# Nanobody recognition of a helical site on a DUF4325 protein

A surface that sets exposed hydrocarbon beside charged groups poses a chemical problem: a binder must exclude water from the first without leaving the second short of polar partners. The target here, a bacterial DUF4325 domain-containing protein, presented such a surface, a largely helical site where phenylalanine, proline and isoleucine lay among hydroxyl groups and carboxylates. The nanobodies described were neither made nor assayed, and all structures and outcomes are computed predictions.

Target sequence: MRIELKKFGNNLSSRPAGKEAYLSARAYILPKDKNEKVEIDFTGVDVLTPSWADEFLTPIKKEFGDNLVLLPSNNVTIKSTLEFLEEIK

Starting nanobody: EVQLVESGGGLVQPGRSLTLSCAASGSISSLNGMGWYRQAPGKQRELVAAIMLEYAAYADSVKGRFTISRDNAKNSIYLQMNSLRPEDTALYYCARRDLGISSRRYWGQGTQVTVSS

Here is the predicted structure of the unmutated complex.
Amino acid sequence: MRIELKKFGNNLSSRPAGKEAYLSARAYILPKDKNEKVEIDFTGVDVLTPSWADEFLTPIKKEFGDNLVLLPSNNVTIKSTLEFLEEIK
Amino acid sequence: EVQLVESGGGLVQPGRSLTLSCAASGSISSLNGMGWYRQAPGKQRELVAAIMLEYAAYADSVKGRFTISRDNAKNSIYLQMNSLRPEDTALYYCARRDLGISSRRYWGQGTQVTVSS
């Protein structure tokens, strides 16, 4: 399963927007089998903030564990956000 | 190339407050994650608080008592420490994450905080 984050927008900021995106993904996108791989594709995303990412990615990591795969990105804002969230966990 | 200098440590009684400062020799970006770590004798260094953009995170042991902040005009971050306890006694380090290499960080030399009667 691959999730293209650009479908939620180009500027993924704010905690409420991240929570709404997670609830939508949980209801309509995420596989019910927690052993299925879930790949996150950051292509086309210009901004990802820690607040948005914490509301969206953190609960998916809790549910899918090592089956959550974050695909690489060259975007400095995205890289910085992901590295920051990993360090504080 | 970037130097971090901590200050504001000292000896204080339990229940009192201290403000730690960390001055950077070069410009800091809100995209560079920065934070405070501490190390007590015989223990591993642990995260206390970290900040990036508007997001601040805290260790559970300090939530509600400590506040991290950033002042870009002064190239500095701060740690306001309230309701200090003897368990907060440690050498406190400022750190700045380098972009592009997830394990690379720049560290200050540390400032000692001692909480004792």

Residues are numbered sequentially along each chain, without an antibody numbering scheme. In the starting model, the binder's CDR2 loop covered target Pro50, Phe84 and Ile88, while Arg97 and Arg105 of its CDR3 loop formed salt bridges with target Glu87. Every mutation was in the binder, and each candidate was compared with the parent sequence, meaning the best design up to that point.

## 1. Position 53

Mutating leucine 53 to serine reduced predicted binding. In CDR2, Leu53 had rested against target Thr49, and the candidate could not be placed reliably. A small, polar serine probably covered that threonine less well. The parent sequence was kept.

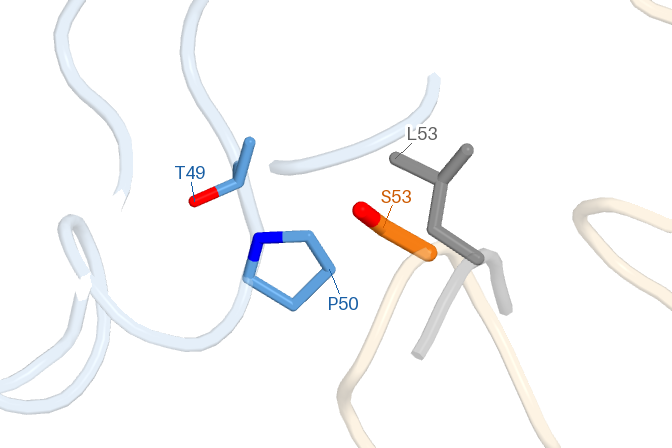
Leucine 53 to serine beside target Thr49 and Pro50, with the old side chain gray, the new one orange and target residues blue. In every panel, a dashed line is a polar contact in that particular model; only those that persist from model to model count as bonds in the text.

## 2. Positions 97 and 102

With arginine 97 to aspartate and serine 102 to aspartate, the candidate underperformed severely in silico and was discarded. In CDR3, Arg97 had paired with target Glu87, and Ser102 had touched target Glu83. No dependable binding geometry emerged. Repulsion between the added carboxylates and these glutamates was a plausible cause, although neither mutation was examined alone.

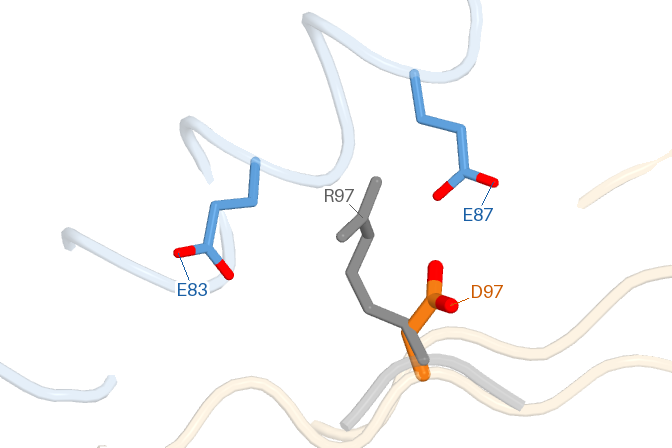
Arginine 97 to aspartate near target Glu83 and Glu87, with the candidate laid onto the parent's pose.

## 3. Position 52

Methionine 52 to tryptophan was computed to be highly unfavorable and was not retained. This CDR2 methionine had nestled among target Pro50, Ser80, Thr81 and Phe84. The mutant's placement was uncertain, suggesting that a rigid indole could not fit a space occupied by a slender, flexible chain.

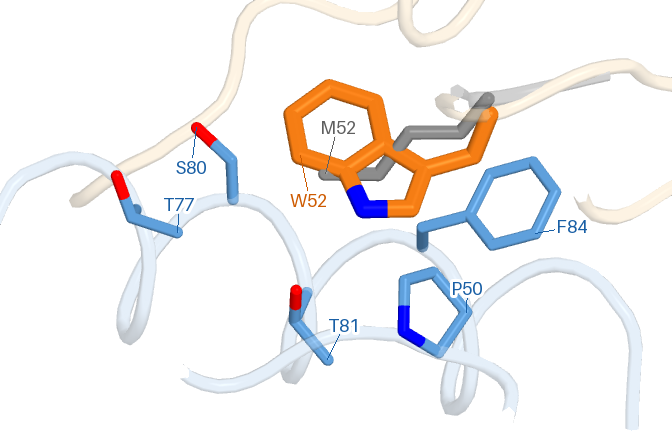
Methionine 52 to tryptophan, superimposed on the parent's pose among target Pro50, Ser80, Thr81 and Phe84.

## 4. Position 53

The candidate carrying leucine 53 to tyrosine was predicted to bind more tightly, and it became the parent sequence. Whereas leucine had met only target Thr49, tyrosine also lay against Pro50. Aromatic faces associate well with proline rings, which may explain the gain. Binder Leu31, in CDR1, also acquired a contact with target Thr77.

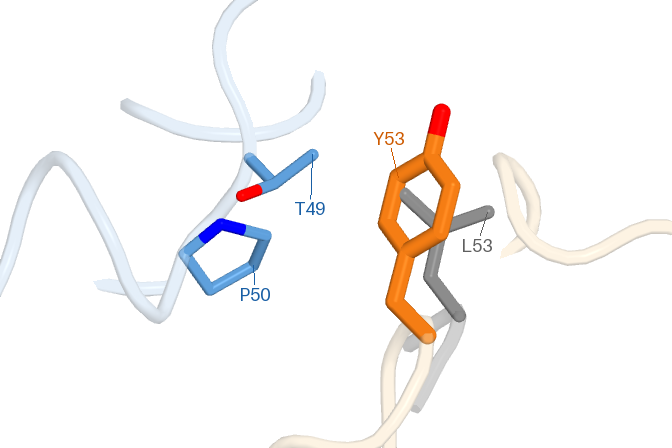
Leucine 53 to tyrosine beside target Thr49 and Pro50.

## 5. Positions 52 and 99

Combining methionine 52 to arginine with leucine 99 to tyrosine greatly reduced predicted binding, so neither was kept. Met52 had sat between target Pro50 and the helix bearing Phe84, while Leu99 in CDR3 had only grazed target Ser80. The new complex could not be modelled with confidence. Burying a charge at position 52 was a likely cost, but its effect could not be separated from the tyrosine's.

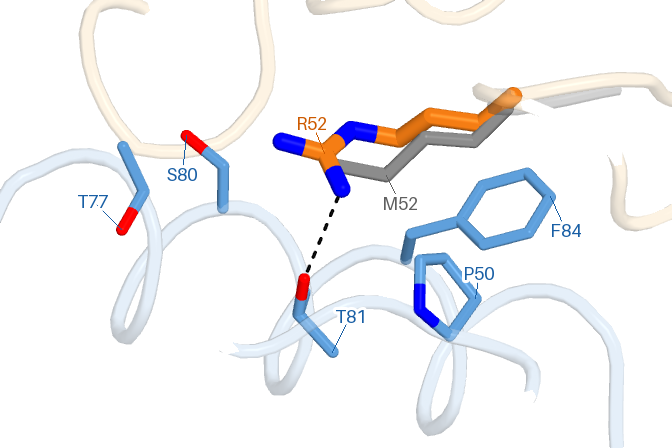
Methionine 52 to arginine among target Pro50, Ser80, Thr81 and Phe84.

## 6. Positions 97 and 105

Arginine 97 to methionine, together with arginine 105 to tyrosine, outperformed the parent sequence in silico, and both were carried forward. Arg97 had formed salt bridges with target Glu83 and Glu87, and Arg105 with Glu87. Met97 scarcely reached Glu87, but Tyr105 lay against it and made a hydrogen bond. Binder Leu99 also gained a backbone hydrogen bond to target Ser80 and contacts with Glu83 and Phe84. This closer seating of CDR3 may have outweighed the lost ion pairs, which often contribute little when exposed to water.

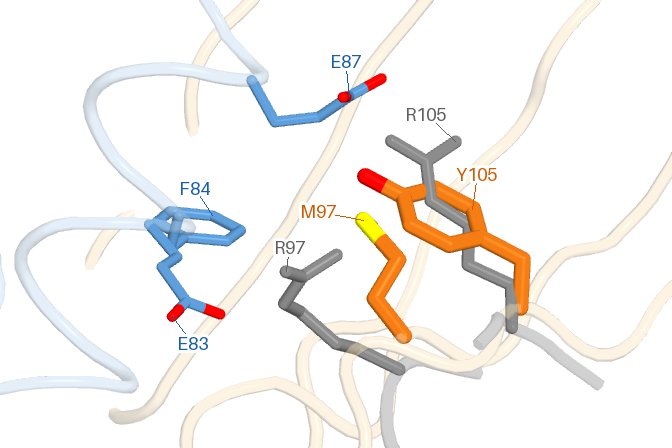
Arginine 97 to methionine and arginine 105 to tyrosine near target Glu83, Phe84 and Glu87.

## 7. Position 99

On its own, leucine 99 to tyrosine gave a candidate expected to be a weaker binder, and leucine stayed. Tyrosine preserved the backbone hydrogen bond to target Ser80 and the packing against Ser80, Glu83 and Phe84, and additionally reached Glu87. These contacts did not explain the decline.

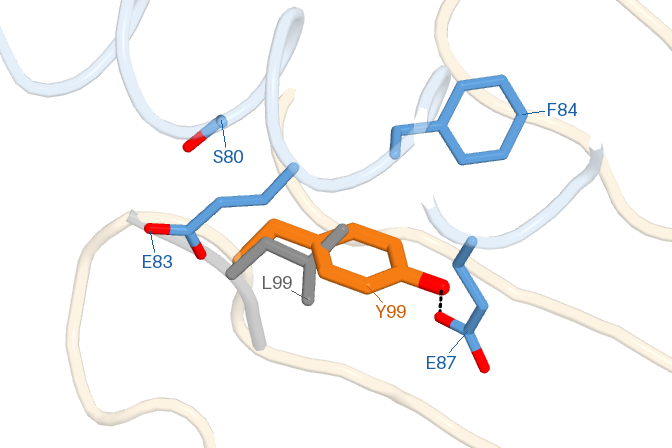
Leucine 99 to tyrosine beside target Ser80, Glu83, Phe84 and Glu87.

## 8. Positions 54 and 97

The pairing of glutamate 54 to aspartate with methionine 97 to arginine was computed to be unfavorable and was dropped. In CDR2, the shorter acid kept the hydrogen bond to target Ser51. Arg97 regained salt bridges with target Glu83 and Glu87, but the binder's framework Tyr37 lost its hydrogen bond to Glu87, and Leu99 lost both its backbone bond to target Ser80 and its contact with Glu83. The ion pairs seemed to come at the expense of neighboring interactions.

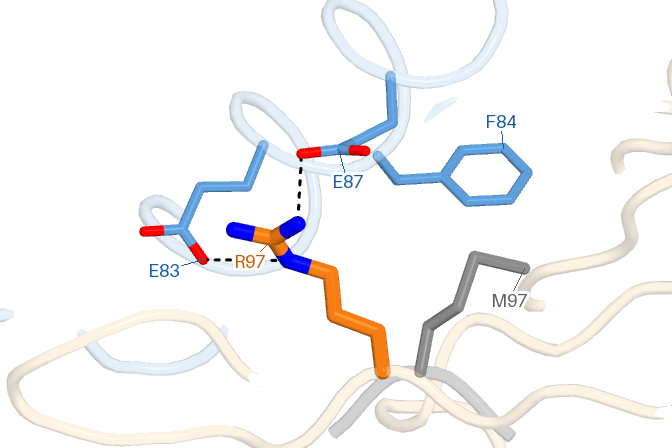
Methionine 97 to arginine near target Glu83, Phe84 and Glu87.

## 9. Positions 54, 100 and 103

A candidate with glutamate 54 to glycine, glycine 100 to arginine and serine 103 to threonine was predicted to bind far more weakly and was set aside. All three original residues had made hydrogen bonds to the target: Glu54 to Ser51, the Gly100 backbone to Lys79 and Glu83, and Ser103 to Glu83. No reliable pose remained. A bulky residue at position 100 may have displaced CDR3, although the other mutations could also have contributed.

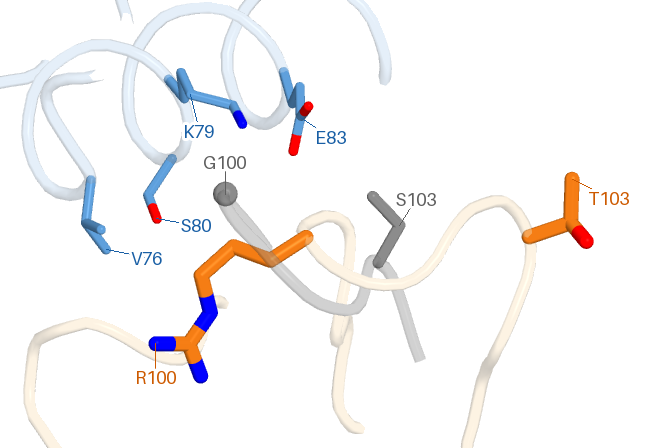
Glycine 100 to arginine and serine 103 to threonine near target Val76, Lys79, Ser80 and Glu83.

## 10. Positions 33 and 99

When glycine 33 to tyrosine accompanied leucine 99 to tyrosine, predicted binding was sharply reduced, and the parent sequence stood. Gly33 in CDR1 had just brushed target Phe84, a ring also contacted by binder Leu99. The candidate's orientation was unresolved, but two added aromatic rings may have crowded this part of the interface.

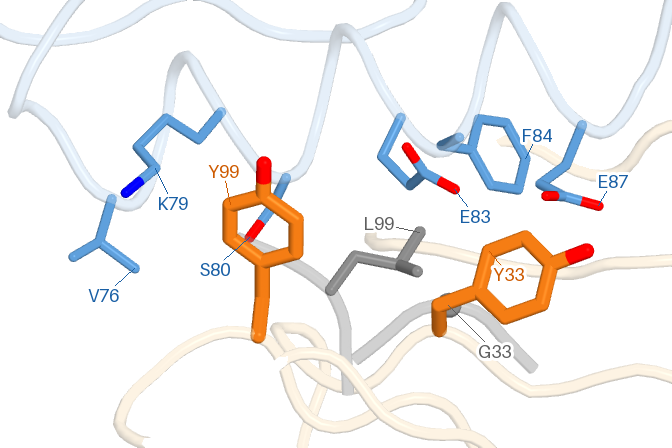
Glycine 33 to tyrosine and leucine 99 to tyrosine, with target residues including Ser80, Glu83, Phe84 and Glu87.

## 11. Position 54

Glutamate 54 to aspartate alone left predicted binding essentially unchanged and was not adopted. Either carboxylate formed a hydrogen bond with target Ser51, so this contact appeared to tolerate a chain shorter by one methylene group. That also pointed to Arg97 as the likelier source of the loss in candidate 8.

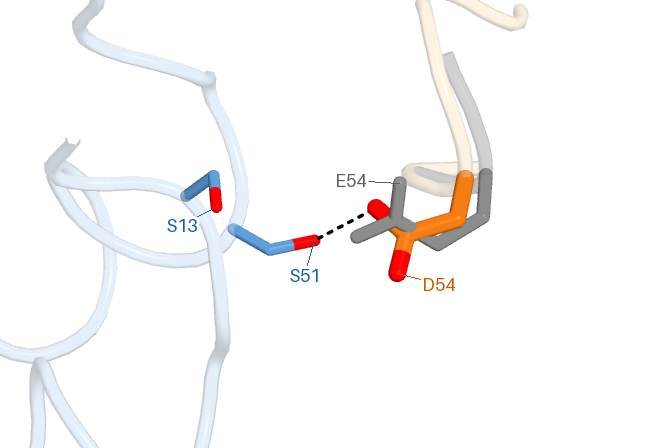
Glutamate 54 to aspartate near target Ser13 and Ser51.

## 12. Positions 54 and 105

Glutamate 54 to aspartate plus tyrosine 105 to arginine was computed to be about neutral, and the parent sequence was retained. Binder Asp54 now made only a glancing contact with target Ser51. At target Glu87, an arginine salt bridge replaced the tyrosine's hydrogen bond and packing, while binder Met97 drew closer. Glu87 thus seemed to accept either a charged or a neutral partner in this setting.

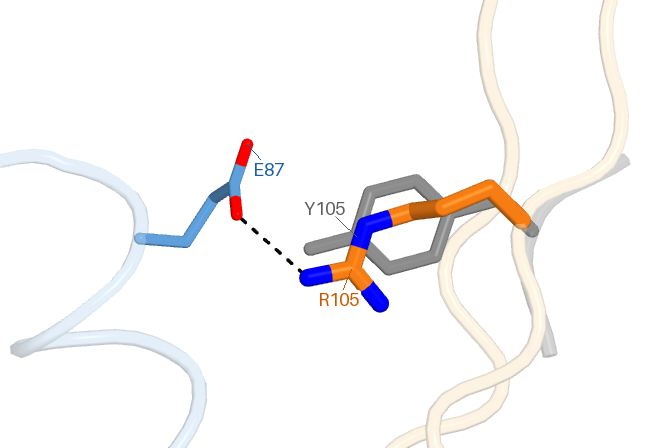
Tyrosine 105 to arginine beside target Glu87.

## 13. Positions 54, 97 and 99

Together, glutamate 54 to aspartate, methionine 97 to arginine and leucine 99 to tyrosine improved predicted binding, and all three entered the parent sequence. Binder Asp54 held the hydrogen bond to target Ser51, and Arg97 formed salt bridges with target Glu83 and Glu87. Tyr99 kept the backbone bond to target Ser80, lay along Ser80, Glu83, Phe84 and Glu87, and hydrogen bonded to Glu87. Elsewhere, binder Tyr37 and Tyr55 lost hydrogen bonds to target Glu87 and Asp54, respectively, and binder Leu47 left target Ile88.

The same mutations had underperformed in silico when divided between candidates 7 and 8, so their effects were not additive. Possibly Tyr99 preserved the loop's hold on Ser80 while Arg97 engaged the glutamates, which Leu99 had not done.

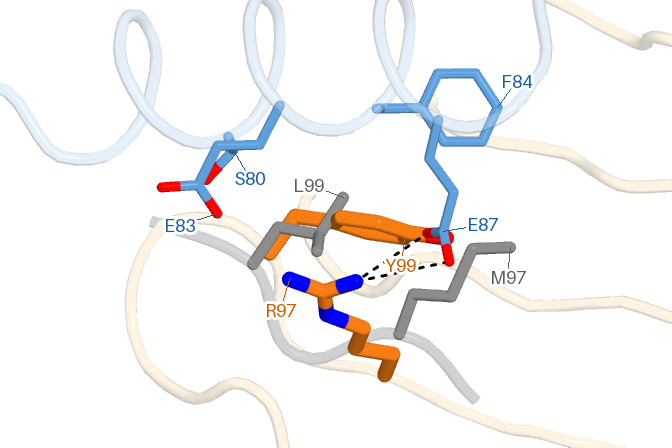
Leucine 99 to tyrosine and methionine 97 to arginine beside target Ser80, Glu83, Phe84 and Glu87.

## 14. Position 100

Glycine 100 to serine underperformed in silico, and glycine was kept. Its backbone had hydrogen bonded to target Lys79 and Glu83, whereas serine made no persistent contact. Binder Tyr99 lost its bond to target Ser80 and its packing against Glu87, and binder Ile101 left target Val76. New contacts from Leu47 to target Ile88 and from Met52 to target Thr81 evidently did not compensate. Glycine probably allowed a backbone shape or close approach that a side chain hindered.

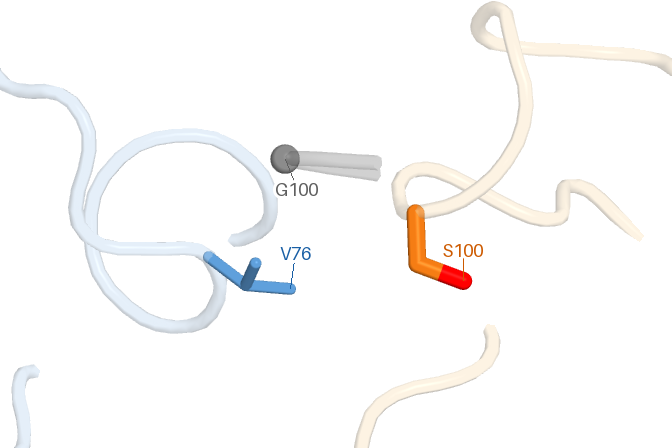
Glycine 100 to serine near target Val76, with the parent binder laid onto the new pose.

## 15. Positions 52 and 55

With methionine 52 to tryptophan and tyrosine 55 to isoleucine, the candidate was expected to be a much weaker binder and was rejected. Met52 had contacted target Pro50, Ser80 and Phe84, while Tyr55 had spanned target Pro50, Asp54, Phe84, Leu85 and Ile88. No trustworthy arrangement was obtained. Tryptophan alone had already been very unfavorable in silico, so any cost of removing the tyrosine ring remained unknown.

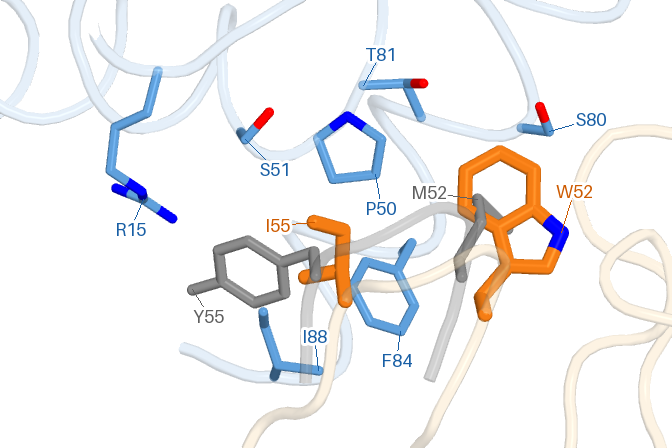
Methionine 52 to tryptophan and tyrosine 55 to isoleucine, with target residues including Pro50, Ser80, Phe84 and Ile88.

## 16. Position 50

After mutation of alanine 50 to valine, the nanobody was predicted to bind more weakly, so alanine remained. Both side chains touched target Phe84 from CDR2, but with valine, binder Leu31 lost target Thr77 and Tyr99 lost its backbone bond to target Ser80. The branched residue may have acted as a wedge, shifting the other loops.

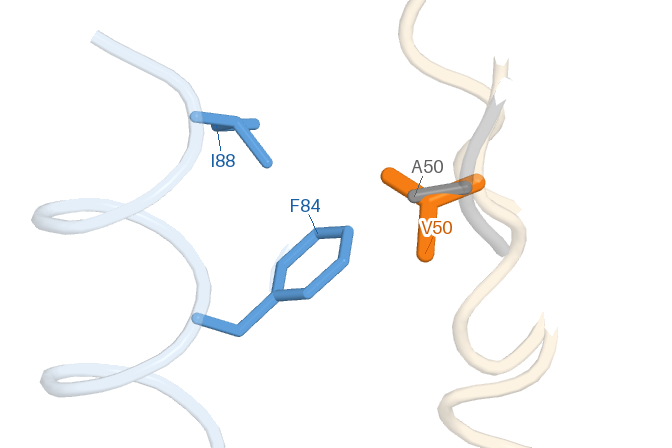
Alanine 50 to valine beside target Phe84 and Ile88.

## 17. Positions 53, 99 and 105

The combination of tyrosine 53 to leucine, tyrosine 99 to serine and tyrosine 105 to arginine was computed to be strongly unfavorable and was not carried forward. Leu53 still covered target Thr49 and Pro50, and Arg105 paired with target Glu87, but Ser99 retained only a marginal contact with target Ser80. Binder Gly100 lost its bond to target Glu83, and Ile101 and Tyr55 parted from target Val76 and Leu85, although Leu47, Met52 and Tyr55 gained other interactions. Loosening of CDR3 around the small serine was a reasonable explanation, though no mutation was isolated.

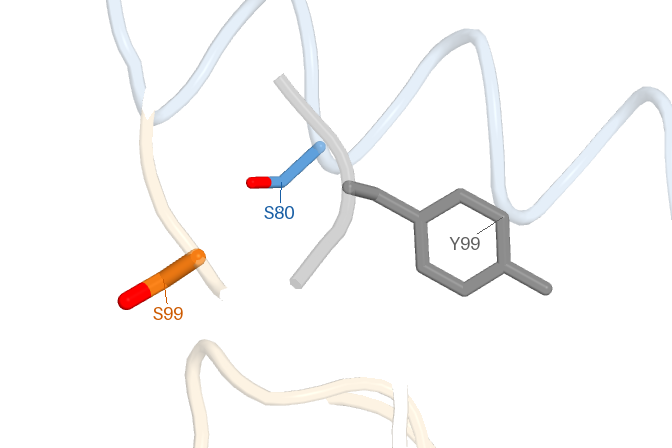
Tyrosine 99 to serine near target Ser80, with the parent binder superimposed on the new pose.

## 18. Positions 52, 55 and 99

Methionine 52 to asparagine, tyrosine 55 to isoleucine and tyrosine 99 to valine jointly underperformed by a wide margin in silico, leaving the parent sequence in place. All three original side chains had surrounded target Phe84, and the candidate had no well-defined pose. The shorter replacements probably left this nonpolar patch poorly covered, but their individual shares could not be assigned.

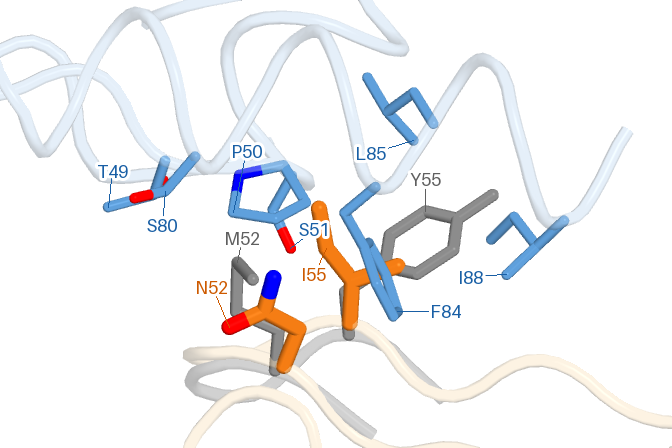
Methionine 52 to asparagine and tyrosine 55 to isoleucine, laid onto the parent's pose near target Pro50, Phe84, Leu85 and Ile88.

## The resulting design and the preferences of the site

Candidate 13 was the best design overall and was predicted to bind far more tightly than the starting nanobody, although its interface was modelled with only moderate confidence. It differed from the start by Tyr53, Asp54, Tyr99 and Tyr105.

Final nanobody: EVQLVESGGGLVQPGRSLTLSCAASGSISSLNGMGWYRQAPGKQRELVAAIMYDYAAYADSVKGRFTISRDNAKNSIYLQMNSLRPEDTALYYCARRDYGISSRYYWGQGTQVTVSS

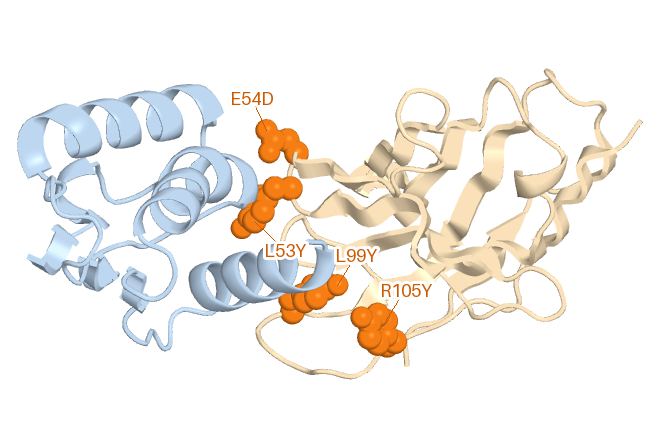
The final complex, with the target pale blue, the binder pale orange and side chains that differ from the start as orange spheres.

Over the target's nonpolar patch of Pro50, Phe84 and Ile88, the predictions favored a closely fitted CDR2: a small alanine at 50, a flexible methionine at 52, and a tyrosine at 53 covering target Thr49 and Pro50. Binder Tyr55 spread across this patch, though it was never mutated alone. Either acidic residue at binder position 54 served target Ser51.

Along the target helix bearing Ser80, Glu83 and Glu87, the predictions favored Arg97 and Tyr99 in combination, a glycine at 100 whose backbone could bond to the helix, and a hydrogen-bond donor at 105, where tyrosine and arginine appeared comparable alongside Met97. They disfavored serine at 53 or 100 and added bulk at 50 or 52. On the less direct evidence of combined mutations, they also argued against acids facing the target's glutamates, a charged or short polar residue at 52, a large residue at 33 and a small one at 99.